The target is a putative nucleic acid-binding protein from Acidobacteriota, possibly a single domain of it. Its site combines helical surfaces with two neighbouring loops, and the binder is a nanobody, numbered sequentially along its chain.

Target sequence: MSGRFFLDTNIFIYSLDGTAPKKAHRALELISEGVTSGRGIISYQVVQEFFNFALRKAKTPMTIPDAEQYLRIILRPLLFLHSSEAFFGEALHVQGSHRLSWYDSLIVAAAIRAESAILYSEDLQHGQYFGRLQVKNPFL

Starting nanobody: EVQLQASGGGLVQAGGSLRLSCAASRSDSIILEMGWYRQAPGKQRELVASIGLFGNTNYPDSVKGRFAISRDNAENTVYLQMNSLKPEDTAVYYCNTRIISGKEFWGQGTQVTVSS

The predicted pose of the binder on its target:
């Protein structure tokens, strides 16, 4: 069954990191499939976290023109979810029901709101379910 | 289309150092990876060093600890500092880029000759 899948921030970071070529290749496959099929989803938080890394934390920062291009070509086609009171309420419910960090609760809530079957994440527990949503670590 | 202009090769005595540079033309596409390859007569082209967009590096064992790659994203330029050079390092050195689409571009090469 082809369903929507949500991509966590590290997918994008690994896709651009040549020092882990197997992870980079796998991450690129997921991003490409997400964009071309229309089934890949991210939230505003993934965009914020990606650019915090790419512009501030990376050893060699991405230039602004490159960042603008990456936003337009790669991130924008995937960007489906934005904030709202209703969304934050859903994230608070996830936090109350599970022992997650606030930012992990936001990612899980976004994947649920997008009606995703899969949340691809390295940092969350592989195989864990949140309702119908299953977390998968794509690098195992 | 990315055009690559390499410089810095030459003749050096064993134990010496050289610094190669390679400037990439501006492109509408993000340059993900930049690197250096070399080819000695009768041998296949081999990776010498590569560096990703965010600064992570990769080296084969033959040059690890002796060569250092760096990049300047604002100038689209990659550098290779080659120290403790050996006669076995004699080759034509080629710079290379890979853009976000996966497409690769190559420079014309610069000769490095290490004498005994």
């Amino acid at each position: 069954m082809s369903g929507r899948f949500f991509l966590d921030t590290n997918i994008f970071i690994y896709s651009l990191d040549g020092t882990a070529p197997k992870k980079a290749h796998r991450a690129l496959e997921l991003i490409s499939e997400g964009v071309t099929s229309g089934r890949g989803i991210i939230s505003y938080q993934v965009v914020q976290e990606f650019f915090n890394f790419a512009l501030r934390k990376a050893k060699t920062p991405m230039t602004i023109p490159d960042a603008e291009q990456y936003l337009r070509i790669i991130l924008r086609p995937l960007l489906f979810l934005h904030s709202s009171e209703a969304f934050f309420g859903e994230a608070l419910h996830v936090q109350g029901s599970h022992r997650l960090s606030w930012y992990d609760s936001l990612i899980v809530a976004a994947a649920i709101r997008a009606e995703s079957a899969i949340l691809y994440s390295e940092d969350l527990q592989h195989g864990q379910y949140f309702g119908r949503l299953q977390v998968k670590n794509p690098f195992l | 289309e990315v055009q690559l202009q390499a410089s810095g090769g030459g003749l050096v005595q064993a134990g010496g150092s050289l610094r190669l540079s390679c400037a990439a033309s501006r492109s509408d596409s993000i340059i993900l990876e930049m690197g250096w390859y070399r080819q000695a007569p009768g041998k296949q082209r081999e990776l010498v060093a590569s560096i990703g967009l965010f600064g992570n590096t990769n080296y084969p064992d033959s040059v690890k600890g002796r060569f250092a790659i760096s990049r300047d994203n604002a100038e689209n330029t990659v550098y290779l500092q080659m120290n403790s050079l050996k006669p076995e390092d004699t080759a034509v050195y080629y710079c290379n880029t890979r853009i976000i689409s996966g497409k690769e571009f190559w420079g014309q090469g610069t000769q490095v000759t290490v004498s005994s």

All structures and binding outcomes here are computed by structure prediction, not measured. Each variant is built on the best design so far, called the template, and compared with it. At the start, the nanobody's CDR2 lies between target Leu16 and Thr60, while CDR1 and CDR3 meet the helix bearing target Tyr70.

The variant with p.Gly55Gln and p.Ile100Glu is predicted to bind far more weakly than the template. In the template, CDR2 Gly55 hydrogen-bonds through its backbone to target Thr60, and CDR3 Ile100 rests on target Tyr70. The variant cannot be placed reliably. Crowding at 55 or a charge against the aromatic ring could be responsible.

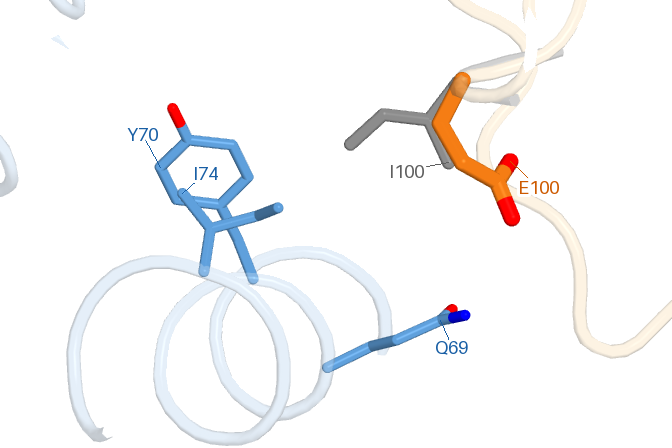
The p.Ile100Glu change, overlaid on the template pose near target Gln69, Tyr70 and Ile74, with the old side chain gray, the new orange and target residues blue. Throughout, dashed lines are the polar contacts of just the one model drawn; only those that persist from model to model count as bonds in the text.

With p.Ser29Tyr, p.Phe54Tyr and p.Ile100Leu, the modelled grip loosens sharply, and no dependable pose remains. CDR1 Ser29 only grazes target Gln69, but CDR2 Phe54 fills a hydrophobic pocket of target Ile13, Leu16, Phe50, Phe53, Ala54 and Ala58. A hydroxyl may be costly to bury there, and leucine may fit Tyr70 differently.

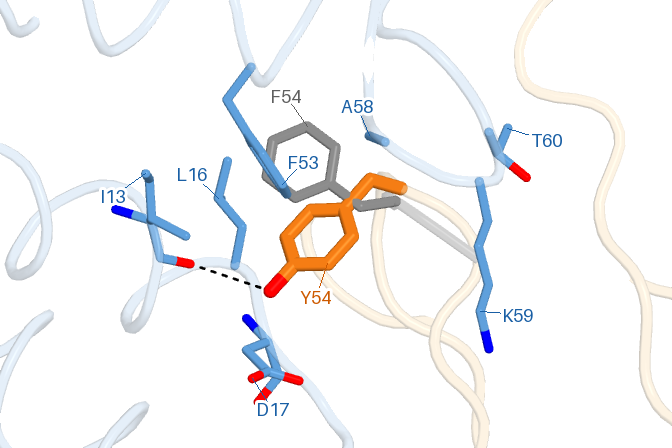
The p.Phe54Tyr change, with target Ile13, Leu16, Phe53 and Ala58.

With p.Ser29Gly, p.Ile30Lys and p.Gly55Arg, predicted affinity falls steeply. CDR1 Ile30 normally lies against target Asp66 and Tyr70. Lysine could pair with the aspartate but may cover the ring poorly, while arginine adds bulk beside target Thr60. The variant's position is too uncertain to tell.

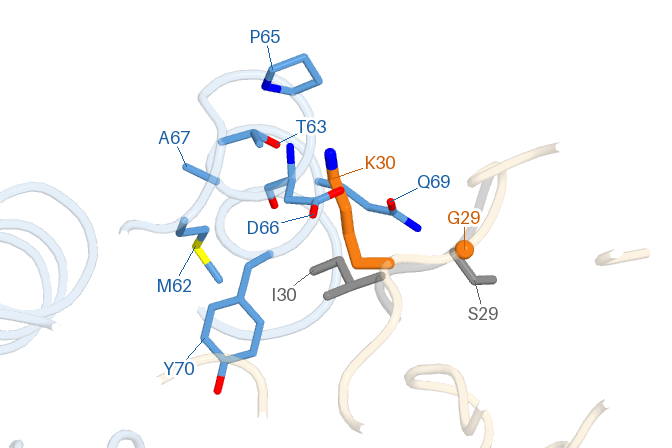
The p.Ile30Lys and p.Ser29Gly changes on the template pose, near target Asp66, Gln69 and Tyr70.

The CDR2 pair p.Leu53Val and p.Asn56Leu is likely to be highly detrimental to binding, leaving no credible pose. Binder Leu53 contacts target Leu16, and Asn56 hydrogen-bonds to target Asp17 while touching Thr19. Valine has less reach, and leucine cannot make a side-chain hydrogen bond.

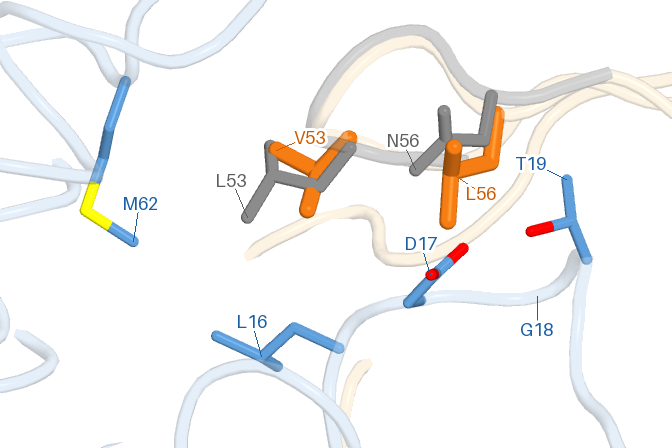
The p.Asn56Leu and p.Leu53Val changes on the template pose, near target Leu16, Asp17 and Thr19.

For p.Asp28His, p.Ile30Asn and p.Phe54Leu, computed binding is much lower, and the complex is poorly defined. CDR1 Asp28 holds target Gln69 through its backbone, which histidine could also do. Plausible costs are a polar group against target Tyr70 and a shorter side chain in the pocket.

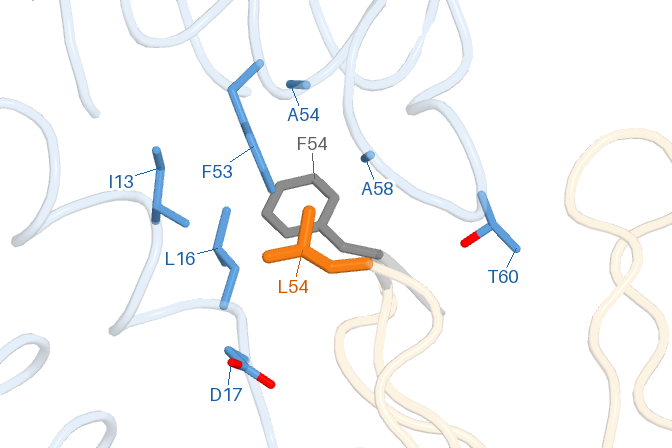
The p.Phe54Leu change on the template pose, among target Leu16, Phe53, Ala54 and Ala58.

The variant with p.Leu32Met, p.Leu53Ser and p.Asn56Val is predicted to be far weaker, with no settled placement. Both binder leucines, in CDR1 and CDR2, lean on target Leu16. Serine offers little nonpolar surface, and valine cannot replace the asparagine's bond to target Asp17.

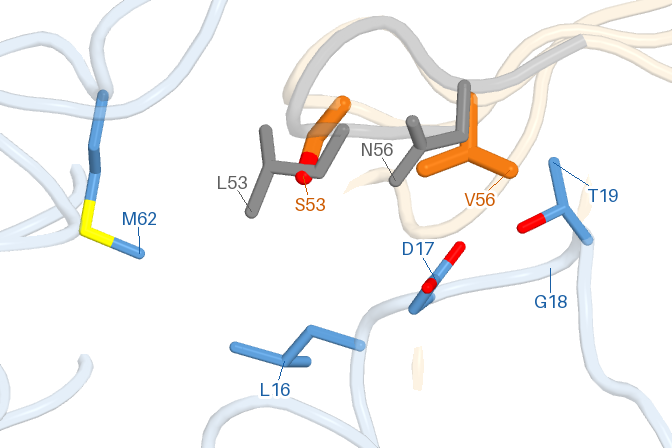
The p.Asn56Val and p.Leu53Ser changes on the template pose, near target Leu16, Asp17 and Thr19.

With p.Asp28Leu and p.Ser29Arg, the predicted grip loosens greatly and the pose becomes unreliable. The original residues offer target Gln69 only a backbone bond and a glancing touch, so contacts do not explain the size of the loss.

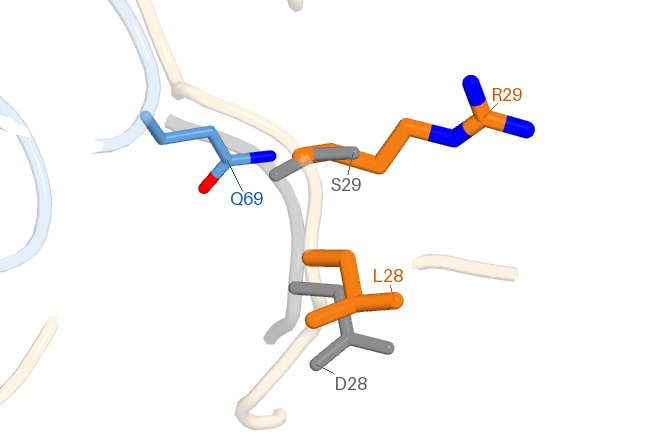
The p.Asp28Leu and p.Ser29Arg changes, beside target Gln69.

With p.Asp28Val and p.Asn56Ser, modelled affinity drops a long way, and no trustworthy pose emerges. Serine is polar but may be too short to reach target Asp17, while branched valine may disturb the backbone facing target Gln69.

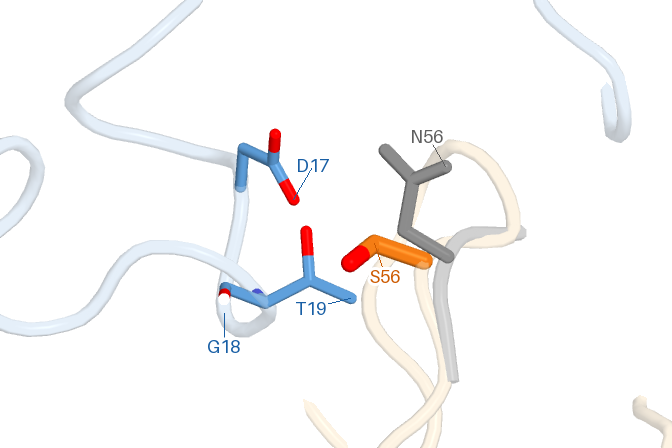
The p.Asn56Ser change on the template pose, near target Asp17, Gly18 and Thr19.

The pair p.Glu33Arg and p.Leu53Tyr is likely to be beneficial for binding. CDR1 Glu33 brushes target Gly18, whereas Arg33 has no lasting contact. Binder Tyr53 keeps the contact with target Leu16, pairs with its backbone, and extends to Met62 and Asp66, hydrogen-bonding to Asp66 and the Thr63 backbone. A hydroxyl-tipped ring seems suited to this partly polar surface, although the arginine may also contribute. Binder Phe54 and Gly55 each trade a backbone bond to target Thr60 for one to Asp17. This variant becomes the template.

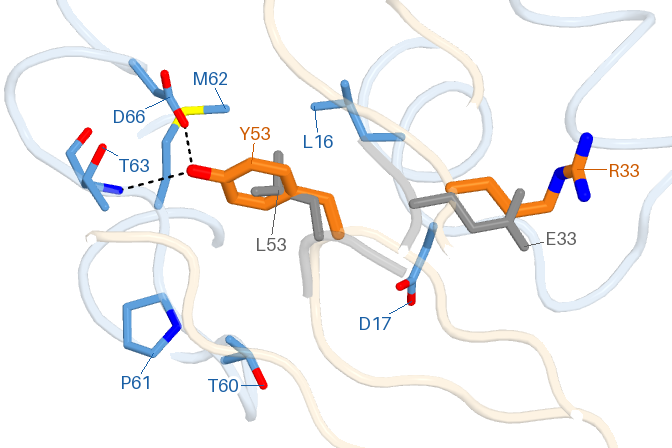
The p.Leu53Tyr and p.Glu33Arg changes, with target Leu16, Met62, Thr63 and Asp66.

For p.Tyr53Ile and p.Phe54Val, predicted binding is far lower, without a reliable pose. Isoleucine cannot supply the tyrosine's side-chain bonds, and valine probably leaves much of the target pocket empty.

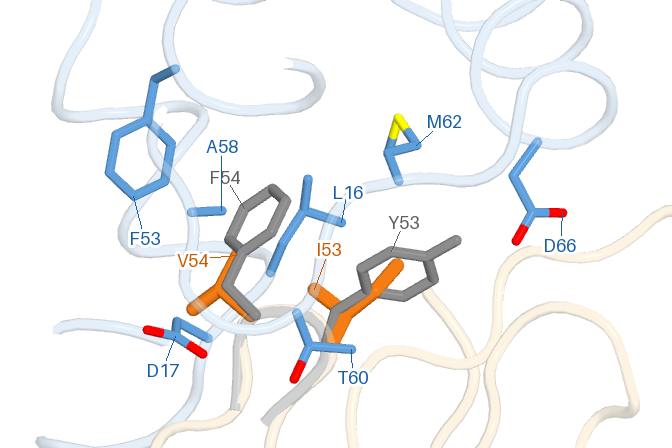
The p.Phe54Val and p.Tyr53Ile changes on the template pose, near target Leu16, Phe53, Met62 and Asp66.

The variant with p.Asp28Pro, p.Ile30Tyr and p.Gly52Ile is computed to be much weaker and cannot be positioned with confidence. Proline restricts the backbone that binds target Gln69, and tyrosine may crowd target Tyr70. Isoleucine adds branched bulk where CDR2 Gly52 skims target Leu16 and Asp17.

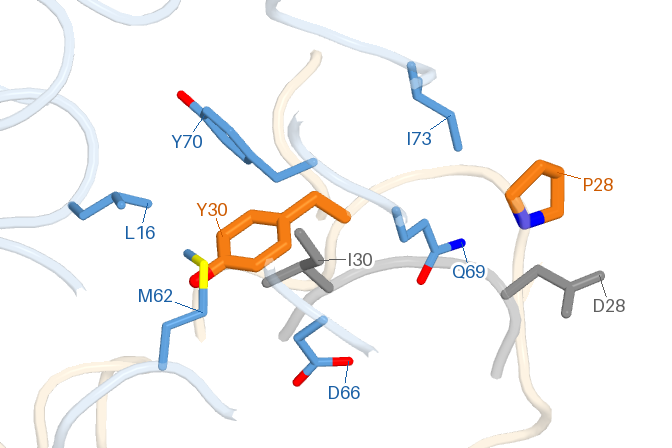
The p.Ile30Tyr and p.Asp28Pro changes, near target Asp66, Gln69 and Tyr70.

With p.Ser29Gly, p.Gly55Asp and p.Arg98Gln, the modelled grip loosens. Gly29 still grazes target Gln69, and CDR3 Gln98 reaches target Leu28, where arginine has no stable contact. Asp55 touches and hydrogen-bonds to target Thr60, replacing the glycine's backbone bond to Asp17. Binder Phe54 also loses contact with target Asp17 and Phe50. A shift of CDR2 away from the like-charged Asp17 may outweigh the new contacts.

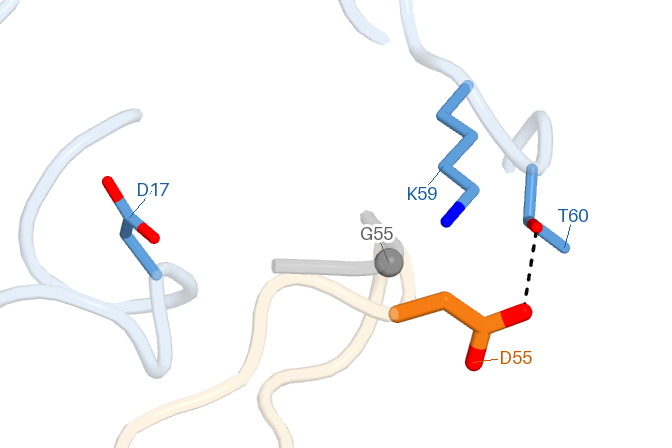
The p.Gly55Asp change, with target Asp17, Lys59 and Thr60.

With p.Asp28Asn and p.Tyr53Phe, predicted affinity falls sharply and the pose is uncertain. Phenylalanine keeps the ring but lacks the hydroxyl that can bond near target Thr63 and Asp66. That loss is a plausible cause, but cannot be separated from the removal of charge beside target Gln69.

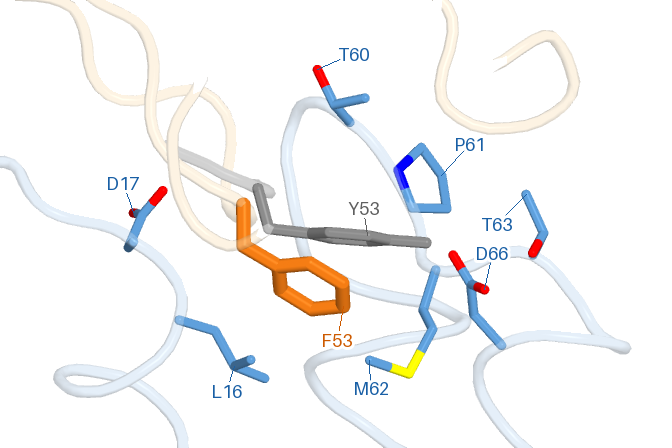
The p.Tyr53Phe change on the template pose, near target Met62, Thr63 and Asp66.

The pair p.Ile30Phe and p.Tyr53Val is likely to be strongly detrimental to binding, with no convincing pose. Both positions contact target Asp66 in the template. Valine lacks the tyrosine's reach and polarity, and phenylalanine may fit poorly against target Tyr70.

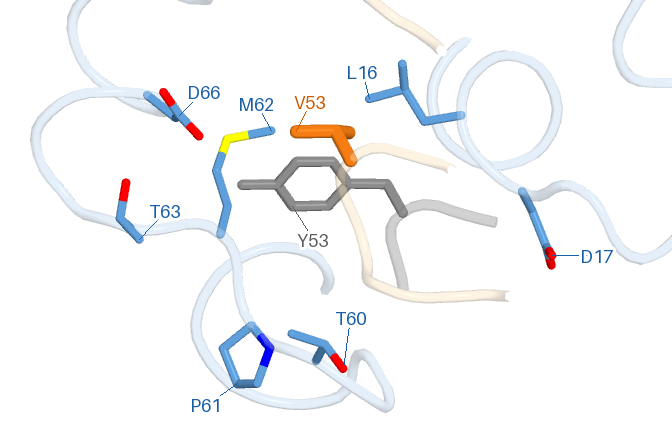
The p.Tyr53Val change, with target Leu16, Met62, Thr63 and Asp66.

For p.Gly52Arg, p.Tyr53Pro and p.Phe54Ile, computed binding is much lower, and the placement is unresolved. Arginine brings a long charged chain beside target Leu16 and Asp17. Proline could distort the backbone pairing with Leu16, and isoleucine may fill the pocket poorly.

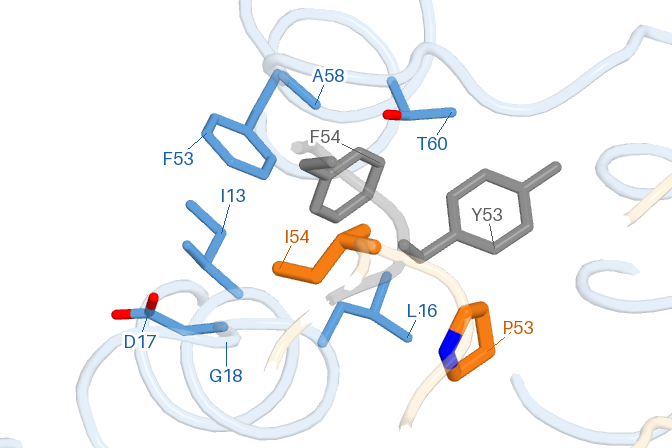
The p.Phe54Ile and p.Tyr53Pro changes on the template pose, near target Ile13, Leu16, Phe53 and Ala58.

The variant with p.Leu32Val, p.Gly52Tyr and p.Phe54Met is predicted to be stronger than the template. Binder Val32 keeps the leucine's contacts with target Leu16 and Leu28. Tyr52 covers target Leu16, Asp17, Gly18 and Ala24, where glycine makes only slight contact. Met54 stays against target Phe53, Ala54 and Ala58, though no longer Ile13 or Phe50. It pairs with the backbones of target Thr60 and Leu16, the latter taken over from Tyr53.

Binder Gly55 loses its bond to target Asp17, while Asn56, Arg98 and Ser101 gain contacts with target Gly18, Leu28 and Ser32, respectively. Flexible, unbranched methionine may let the loop settle around the added ring, but no change is tested alone. All three are retained.

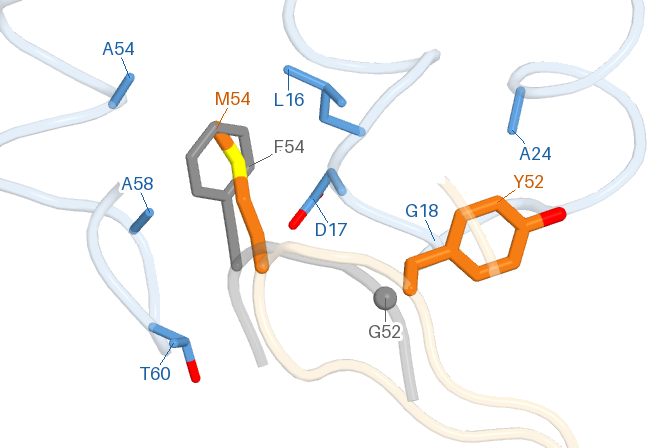
The p.Phe54Met and p.Gly52Tyr changes, with target Leu16, Asp17, Ala24 and Ala58.

This variant is the best overall, with a confidently modelled interface and far stronger predicted binding than the start. It carries p.Leu32Val, p.Glu33Arg, p.Gly52Tyr, p.Leu53Tyr and p.Phe54Met.

Final nanobody: EVQLQASGGGLVQAGGSLRLSCAASRSDSIIVRMGWYRQAPGKQRELVASIYYMGNTNYPDSVKGRFAISRDNAENTVYLQMNSLKPEDTAVYYCNTRIISGKEFWGQGTQVTVSS

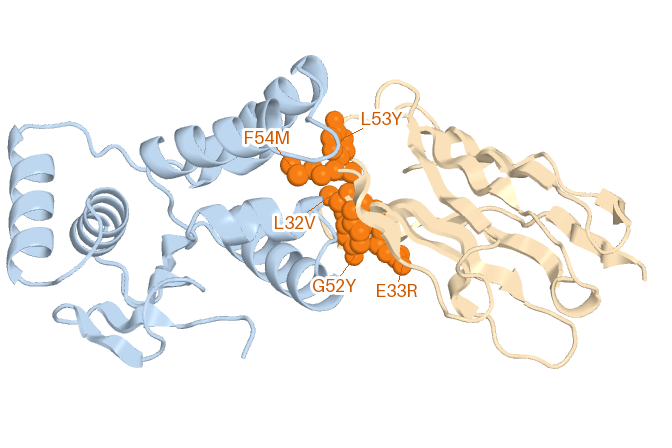
The final complex, with the target pale blue, the binder pale orange and side chains differing from the start as orange spheres.

The predictions favor an interface centred on the binder's CDR2. They favor tyrosine at 52 over target Leu16 to Gly18, tyrosine at 53 bonding to target Thr63 and Asp66, and methionine or phenylalanine at 54 in the hydrophobic pocket. Glycine at 55 and asparagine at 56, bonded to target Asp17, complete the loop. Around it, the favored binder keeps Asp28 beside target Gln69, Ile30 and Ile100 on target Tyr70, and a small or medium aliphatic residue at 32 on target Leu16.

The predictions disfavor variants with branched aliphatic residues or tyrosine at 54, larger residues at 55, or replacements for Tyr53, Asn56, Asp28, Ile30 or Ile100. Because every variant combines changes, these preferences are inferences from combinations.